The target, a MIP18 family-like domain-containing protein from Actinomycetes: MTENNPTDNVQRQRPENQTPEREALAFDVLEYMHDVIDPELGINVVDLGLVYDVWVEDRDGEDVAVINMTLTSPACPLTDVIEDQTQAALVGNGIVDKMDLEWVWLPPWGHHMITEDGREQLRALGFAV

The starting design, a 63-residue minibinder: QRRLTRAERRARLARREDTLSRERFERVLKGLLSPAEFERLVARLDADPSAIDEVKRVVVRKV

The two are predicted to dock like this:
């Protein structure tokens, strides 16, 4: 491949015309994603700006949470830890029946994606954000 | 073994958001909305609690 596209450029997109029920459940998914913690920083992945999209699909009568998440580095060894935490936070707590976490590269992550709450936590740890 | 049905699970989550998880609900809103948007949507919910599903849609679409 000579193009500069990440290997995850074939990402699933949020379906159009989500029902209000699915959108409400997607909100619950996003809420519980705050329990998923970057193990290096101790800050949740939503406040670090790593969650690019969430939605819920019906797959064979089951609720499946689809999460588009990014990494600060494509070779990050933390993907298994984050996937395990996401499974516990969403499926383990009974929010959905299954989760489908998709690692995505575009747009590239940057510091501007960090939420204000994330910035306050990083400043408390001594980072200049 | 008392596994919840899909409908029972969804109903439980809806009640939690209305009564027990307001603090977490507002945390999501604060994290994703400007201060002006946050105050507008919270005021809307205070005036009309039935708007909660629409507020959730607005927030989820901004992710």
């Amino acid at each position: 491949m000579t193009e500069n596209n990440p290997t995850d450029n074939v990402q699933r997109q949020r379906p159009e015309n989500q029902t209000p029920e699915r959108e409400a459940l997607a909100f619950d998914v996003l809420e519980y994603m705050h329990d998923v913690i970057d193990p290096e920083l101790g800050i949740n992945v939503v406040d670090l700006g790593l969650v690019y999209d969430v939605w819920v699909e019906d797959r064979d009568g089951e609720d499946v949470a689809v999460i588009n998440m990014t990494l600060t580095s494509p070779a990050c060894p933390l993907t298994d830890v984050i996937e395990d935490q996401t499974q516990a936070a969403l499926v383990g707590n009974g929010i959905v029946d299954k989760m489908d976490l998709e690692w995505v590269w575009l747009p590239p992550w940057g510091h501007h994606m960090i939420t204000e709450d994330g910035r306050e936590q990083l400043r408390a740890l001594g980072f200049a954000v | 073994q008392r596994r919840l049905t899909r409908a029972e699970r969804r109903a439980r989550l809806a009640r939690r958001e209305d009564t027990l998880s307001r603090e977490r609900f507002e945390r999501v809103l604060k994290g994703l909305l400007s201060p002006a948007e946050f105050e507008r949507l919270v005021a809307r919910l205070d005036a009309d609690p039935s708007a909660i599903d629409e507020v959730k849609r607005v927030v989820v679409r901004k992710v």

The site lay along a target helix, where A24, A26, F27, L30, Y32 and H34 sat among the acidic E21, E23, D28 and E31. It extended to neighboring stretches of the target, including D58 to D63 and N93 to D97. The starting binder had four helices and could not be placed reliably against the target.

All structures and binding effects described here were predicted by computer, not measured in a laboratory. Each step changed the parent sequence, meaning the best binder design up to that point.

## Step 1: Positions 32 and 41

The first changes were L to K at position 32, in helix 2, and L to Q at position 41, in helix 3. For this variant, we'd expect stronger binding than for the starting design.

The binder now took up a defined pose, with K32 against target L30 and Q41 making no lasting contact. Lysine can pack through its hydrocarbon stem while keeping its charged tip in water, but neither change was tested alone. Both were carried forward.

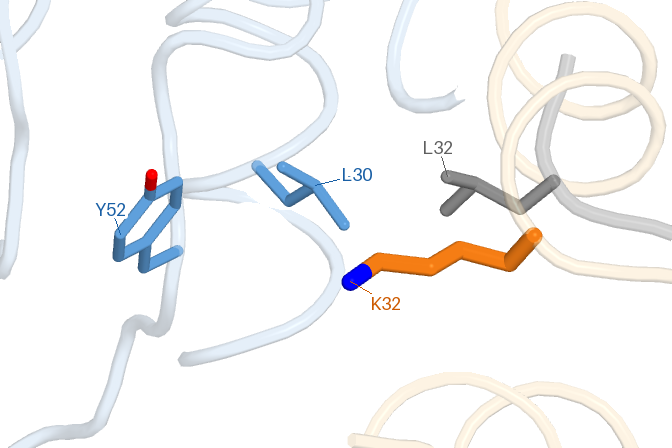
L to K at position 32 near target L30 and Y52, with the old side chain in gray, the new one in orange and target residues in blue. Only one of the repeated predictions is pictured each time, with dashes for its possible hydrogen bonds; some don't hold up in repeat predictions, and the text doesn't count them.

## Step 2: Position 24

Relative to the parent sequence, R to H at position 24 was predicted to strongly disfavor complex formation.

In helix 2, R24 had rested against target E31. Histidine is shorter and mostly uncharged, so it probably could not replace arginine's reach or its attraction to that acid. The variant had no dependable pose and was dropped.

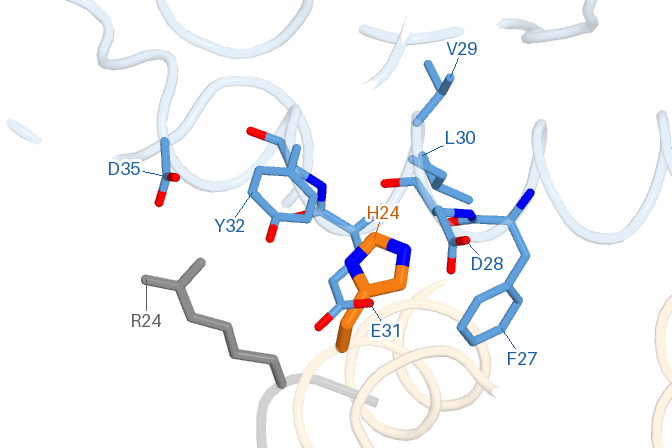
R to H at position 24, overlaid on the parent's pose near target F27, D28 and E31.

## Step 3: Positions 10, 16 and 60

This step combined R to D at position 10, R to F at position 16 and V to L at position 60. The modelled interaction was greatly weakened, and the parent sequence stayed.

In helix 1, R10 had grazed target E21, and R16 had hydrogen-bonded to target Y32. In helix 4, V60 had packed against target E23, A26 and F27. Making helix 1 less positive beside an acidic surface was a plausible cause, though this step alone could not separate the changes.

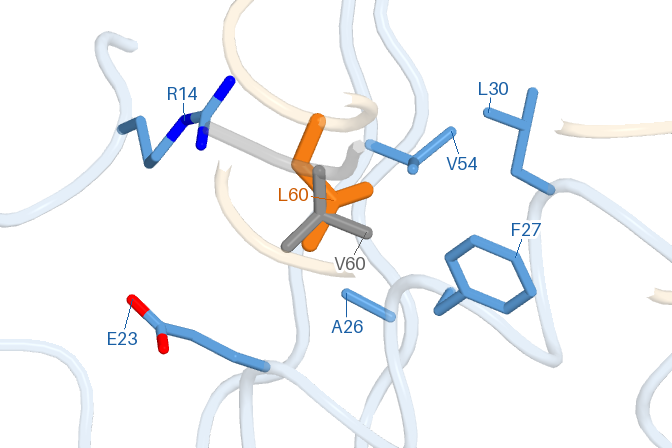
V to L at position 60, with target R14, E23, A26 and F27.

## Step 4: Position 27

Basically, R to H at position 27 pushed predicted binding sharply downward.

R27, in helix 2, had lain against target H34. A long, flexible arginine may have reached that ring where a compact histidine could not, although the variant gave no reliable structure to check. R27 was kept.

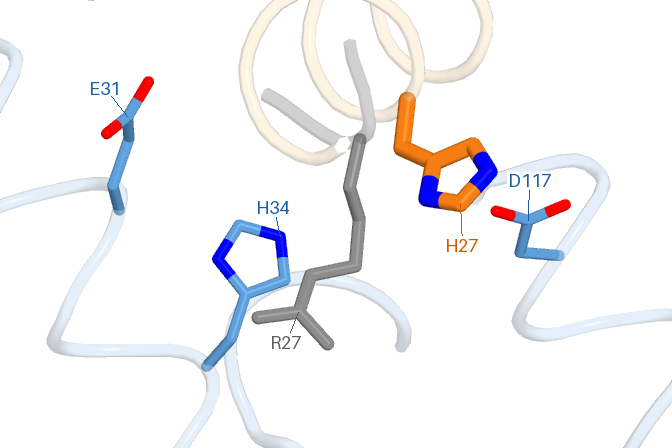
R to H at position 27, with target E31, H34 and D117.

## Step 5: Position 60

For V to L at position 60 on its own, we'd expect binding to be stronger than the parent's.

Like valine, L60 packed against target E23 and A26 and made a backbone hydrogen bond to target R14, but it no longer touched F27. Elsewhere, binder L20 gained packing against target F27 and E31, and binder R57 a salt bridge to target E23, while helix 1 lost some contacts. The longer side chain may have helped by reseating the binder. L60 was carried forward, and its success pointed to the helix 1 changes as the trouble in step 3.

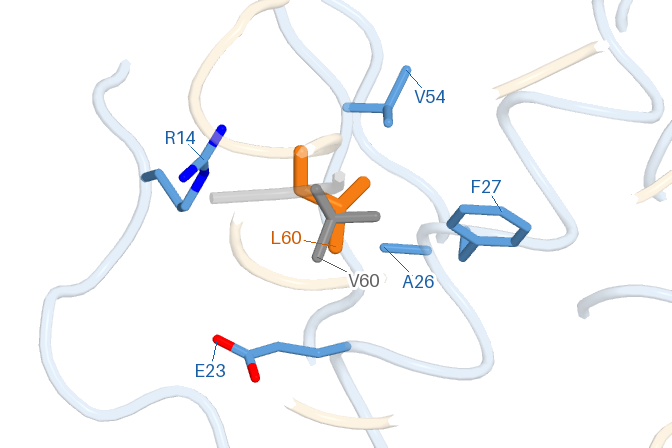
V to L at position 60, beside target R14, E23, A26 and F27.

## Step 6: Positions 6 and 28

Together, R to Y at position 6 and V to M at position 28 were predicted to heavily disfavor complex formation.

R6, in helix 1, had formed salt bridges with target D58 and D63, which tyrosine cannot make. V28, in helix 2, had nestled against target F27, L30 and E31, where methionine may have been too long. Either could explain the loss, and neither change was kept.

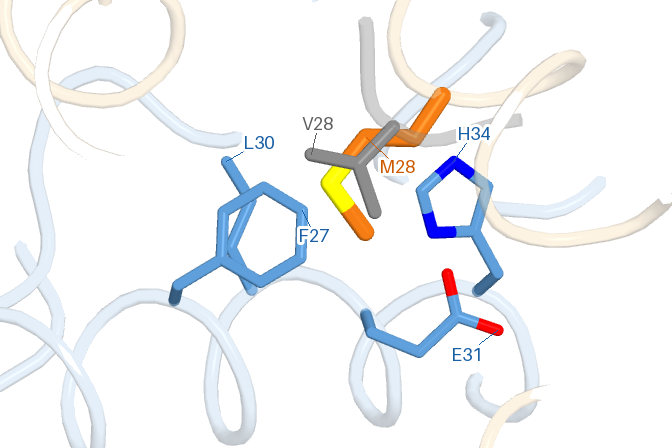
V to M at position 28, with target F27, L30, E31 and H34.

## Step 7: Positions 30, 36 and 58

With K to E at position 30, A to E at position 36 and V to F at position 58, the computed interaction was much weakened.

The original residues, in helices 2, 3 and 4 respectively, had no consistent hold on the target, so contacts did not explain the result. Added negative charge or disturbed packing within the binder might have contributed. The variant was discarded.

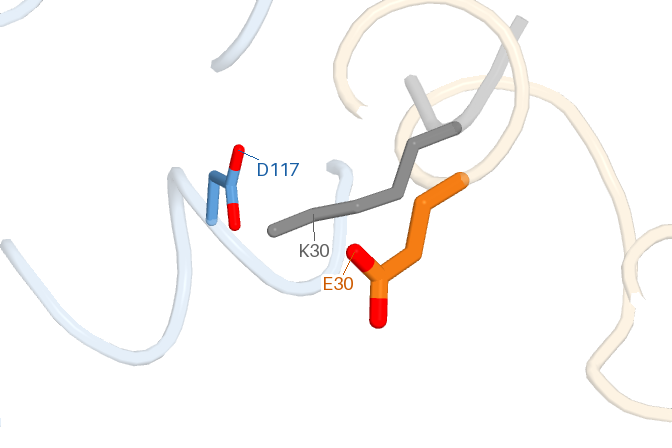
K to E at position 30, with target D117.

## Step 8: Position 57

R to M at position 57 drove expected binding steeply downward.

From helix 4, R57 had both packed against target E23 and formed a salt bridge with it. Methionine offers a long, flexible chain without the charge, which suggested that packing alone was not enough here. The arginine stayed.

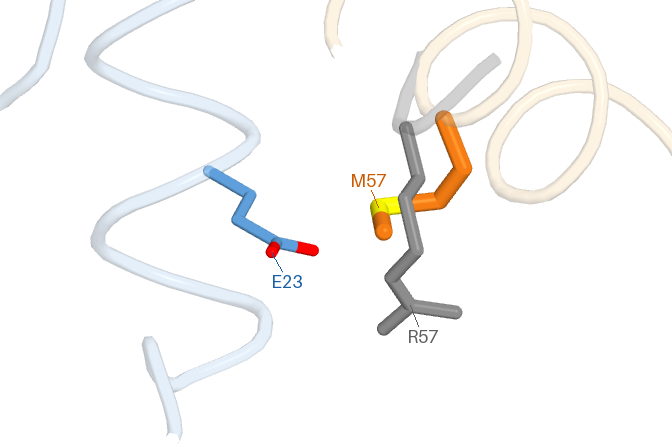
R to M at position 57, with target E23.

## Step 9: Positions 28, 31 and 57

Next came V to F at position 28, G to R at position 31 and R to E at position 57. For this variant, we'd expect far weaker binding than the parent's.

Binder V28 had fitted against target F27, L30 and E31, and G31, also in helix 2, had just brushed target T115. Both became much bulkier, while an acid replaced the salt-bridge partner of target E23. Given step 8, losing R57 may have been enough by itself. None of the changes was kept.

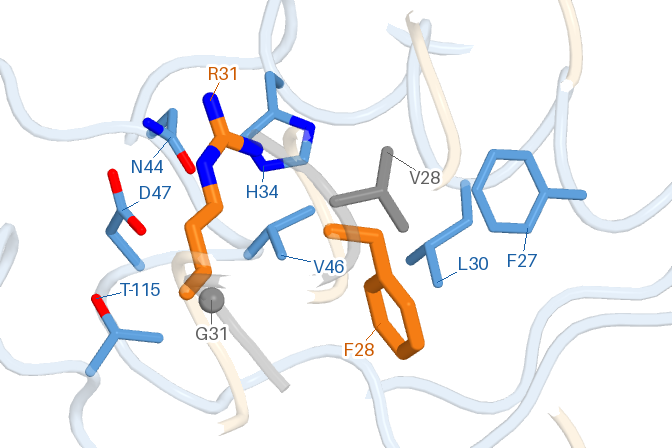
V to F at position 28 and G to R at position 31, overlaid on the parent's pose near target F27, L30, D47 and T115.

## Step 10: Positions 7, 20 and 40

The changes were A to E at position 7, L to R at position 20 and R to E at position 40. Relative to the parent sequence, they were predicted to favor complex formation.

In the loop after helix 1, R20 preserved leucine's packing against target F27 and E31 and added salt bridges to D28 and E31. Positions 7 and 40 had no stable target contact before or after, making R20 the likeliest contributor, though it was not isolated. Binder R10 and R16 also gained salt bridges, while those from binder R6 to target D58 and binder R27 to target E31 were lost. All three changes were carried forward.

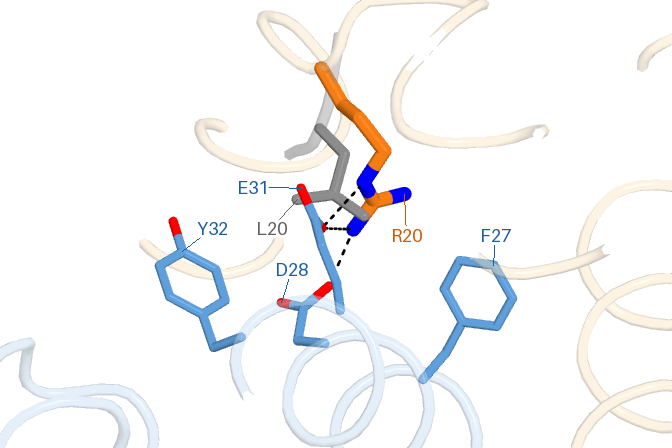
L to R at position 20, with target F27, D28, E31 and Y32.

## Step 11: Position 17

With E to R at position 17, the modelled interaction with the target was strengthened.

E17, in helix 1, had held a negative charge close to target D28. Arginine formed a salt bridge with that residue and packed against it and target A24, so the gain probably came from turning repulsion into attraction. Binder R6 also regained its bridge to target D58 and reached target G61, while binder L13 and R16 lost some packing. R17 joined the parent sequence.

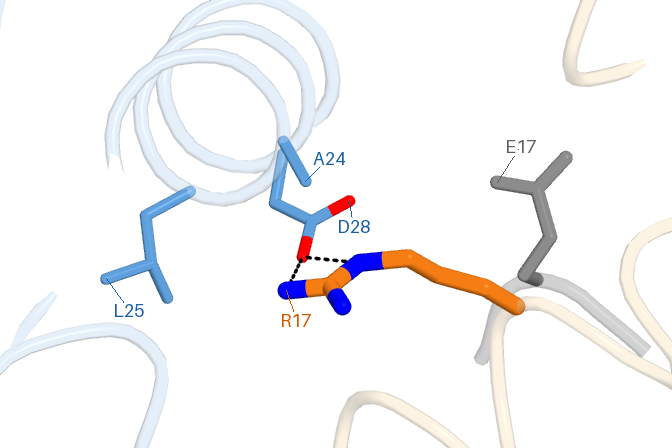
E to R at position 17, with target A24, L25 and D28.

## Step 12: Positions 30 and 56

K to R at position 30, paired with K to L at position 56, pushed predicted binding far downward.

Binder K30 had only skimmed target T115 and D117, whereas K56, in helix 4, had lain against target F27. The change at 56 removed a positive charge and introduced a branched shape, making it the likelier, though unproven, cause. Both lysines stayed.

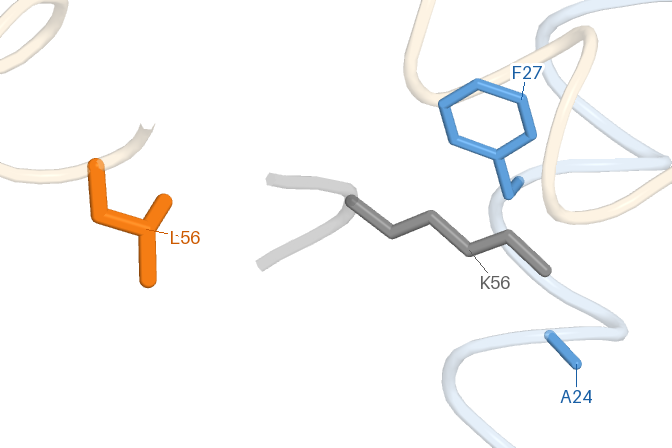
K to L at position 56, overlaid on the parent's pose near target A24 and F27.

## Step 13: Positions 20 and 28

For R to L at position 20 with V to F at position 28, we'd expect much weaker binding than the parent's.

Restoring leucine removed the charge that had paired with target D28 and E31. Phenylalanine, meanwhile, may have crowded target F27, L30 and E31, where valine had fitted. The pair was rejected.

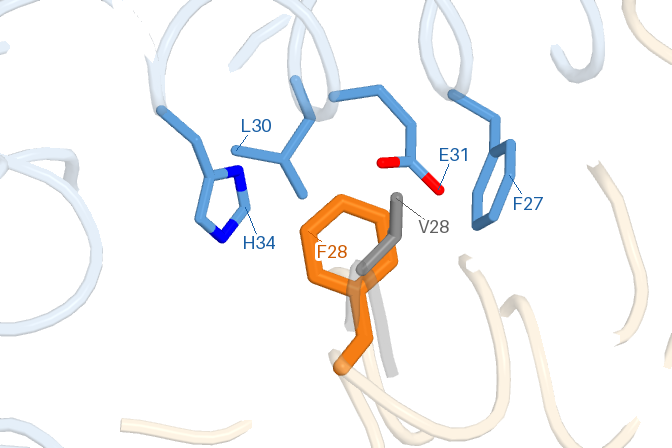
V to F at position 28, with target F27, L30, E31 and H34.

## Step 14: Positions 17, 32 and 56

This step made R to L at position 17, K to M at position 32 and K to R at position 56. In the prediction, the combination strongly disfavored complex formation, and it was dropped.

Leucine could not keep R17's salt bridge to target D28. Binder K32 had by now added a hydrogen bond to the backbone of target V51, which methionine's side chain could not donate. Arginine at 56 kept the charge but altered the shape beside target F27. Their separate costs remained unknown.

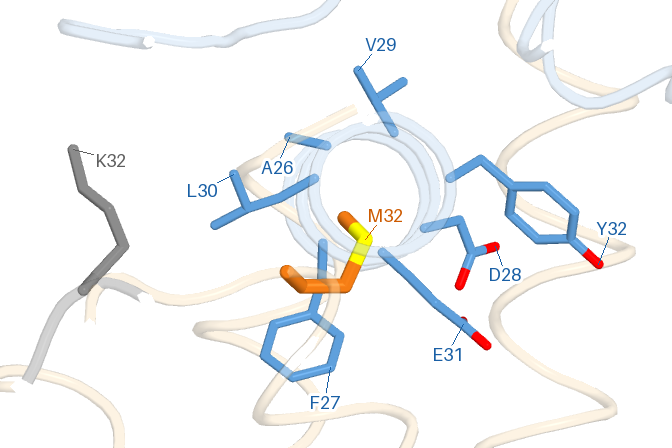
K to M at position 32, overlaid on the parent's pose near target F27, L30 and E31.

## Step 15: Positions 9, 12 and 17

In the variant with R to I at position 9, R to T at position 12 and R to V at position 17, the computed interaction was severely weakened.

Binder R9 had bridged to target D63 and D97 and hydrogen-bonded to the backbone of target I95. R12 had only lightly met target N93 and G94, while R17 had paired with target D28. The replacements removed those charges and, being branched close to the backbone, may also have destabilized helix 1. The arginines stayed.

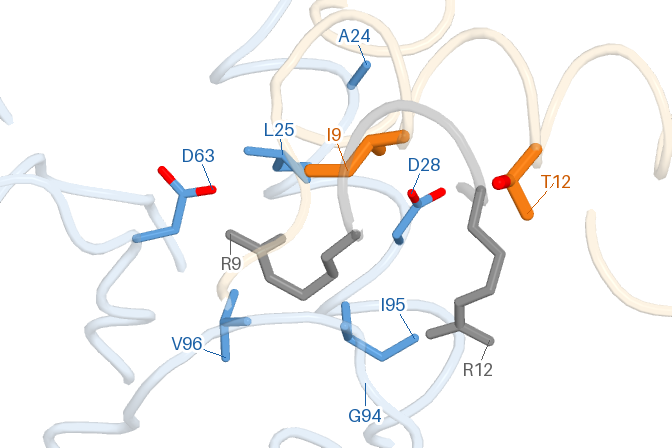
R to I at position 9 and R to T at position 12, overlaid on the parent's pose near target D63, G94, I95 and V96.

## Step 16: Positions 27 and 60

Basically, R to S at position 27 with L to E at position 60 sent expected binding sharply downward.

Serine was probably too short to replace R27 against target H34, echoing step 4. Glutamate put a negative charge where L60 had packed against target A26 and the acidic E23. Neither change was carried forward.

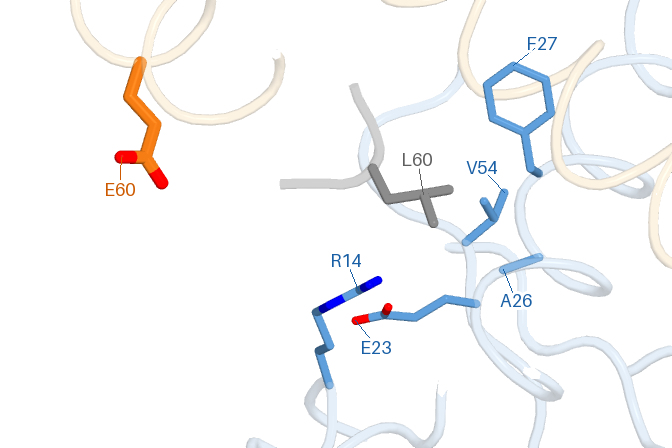
L to E at position 60, overlaid on the parent's pose near target R14, E23 and A26.

## Step 17: Positions 6, 17 and 60

For R to S at position 6, R to W at position 17 and L to E at position 60, we'd expect binding far below the parent's.

Binder R6 had engaged target D58, D63 and the backbone of G61, and R17 had engaged target D28. Neither serine nor tryptophan can form salt bridges, and glutamate again replaced the leucine beside target E23. Any of these could have hurt, and the parent sequence stayed.

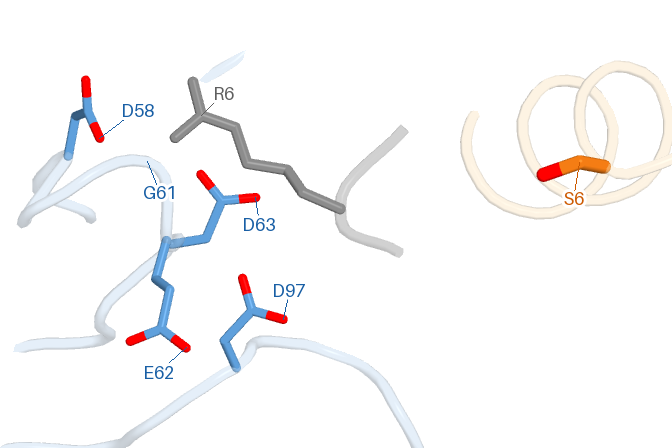
R to S at position 6, overlaid on the parent's pose near target D58, G61, E62 and D63.

## Step 18: Positions 12, 29 and 31

Relative to the parent sequence, R to Y at position 12, L to W at position 29 and G to W at position 31 were predicted to greatly disfavor complex formation.

L29, in helix 2, had packed against target F27. Binder G31 had made glancing contact with target H34, V46, D47 and T115, and R12 with target N93 and G94. Light contact at a glycine need not mean spare room, and the tryptophans may have overfilled this region. The variant was set aside.

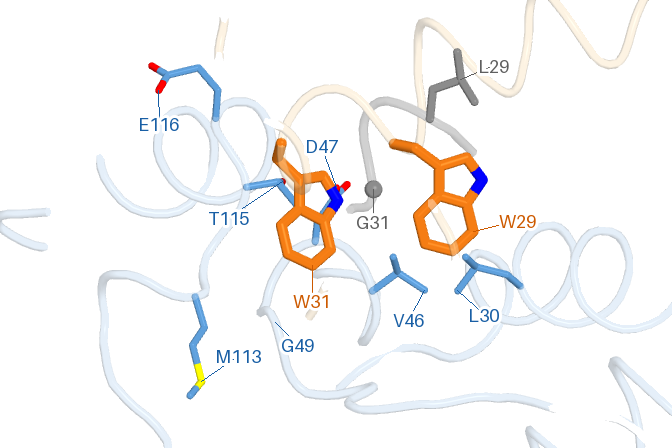
G to W at position 31 and L to W at position 29, overlaid on the parent's pose near target L30, V46, D47 and T115.

## Step 19: Position 60

With L to K at position 60, the modelled interaction was greatly weakened.

Binder L60 had packed against target E23 and A26. Although lysine might have paired with E23, target R14 was also nearby, and a charge is costly to shield from water. Together with the valine and glutamate variants, this suggested a preference for a nonpolar side chain. L60 was kept.

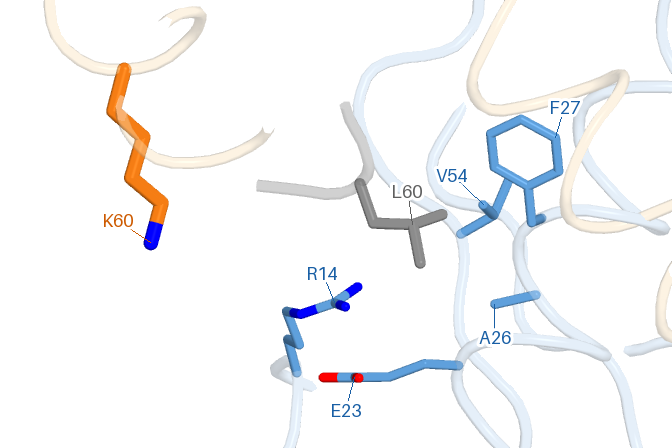
L to K at position 60, overlaid on the parent's pose near target R14, E23, A26 and V54.

## The final design

The best design overall was the one from step 11: QRRLTREERRARLARRRDTRSRERFERVLKGKLSPAEFEEQVARLDADPSAIDEVKRVVLRKV

It differed from the start by E7, R17, R20, K32, E40, Q41 and L60. Its predicted binding was far better, and its interface was modelled with confidence.

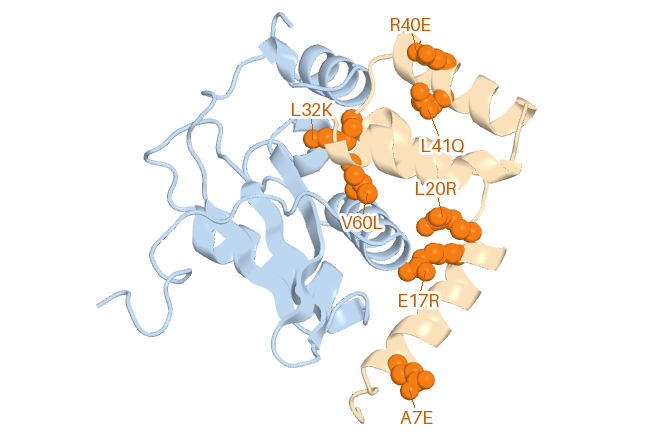
The final complex, with the target in pale blue, the binder in pale orange and side chains that differ from the start as orange spheres.

## What this target wants from a binder

The predictions favored arginines placed to meet the target's acids. Binder R6, R9 and R10 served the patch formed by target D58, D63 and D97. Binder R16, R17, R20 and R24 covered target D28 and E31, and binder R57 paired with target E23. Single changes supported arginine most directly at positions 17, 24 and 57, and also at 27, beside target H34.

They also favored close packing around target F27, supplied by binder F25, V28, L29 and V59 along with R20 and K56. Lysine at binder position 32 both packed against target L30 and hydrogen-bonded to the backbone of target V51. At binder position 60, leucine was the best side chain tried.

The predictions argued against an acid facing target D28, against removing the salt-bridging arginines, and against a charge at binder position 60, even a positive one. Extra bulk at binder positions 28, 29 and 31 also looked unfavorable, although it was only ever tested alongside other changes.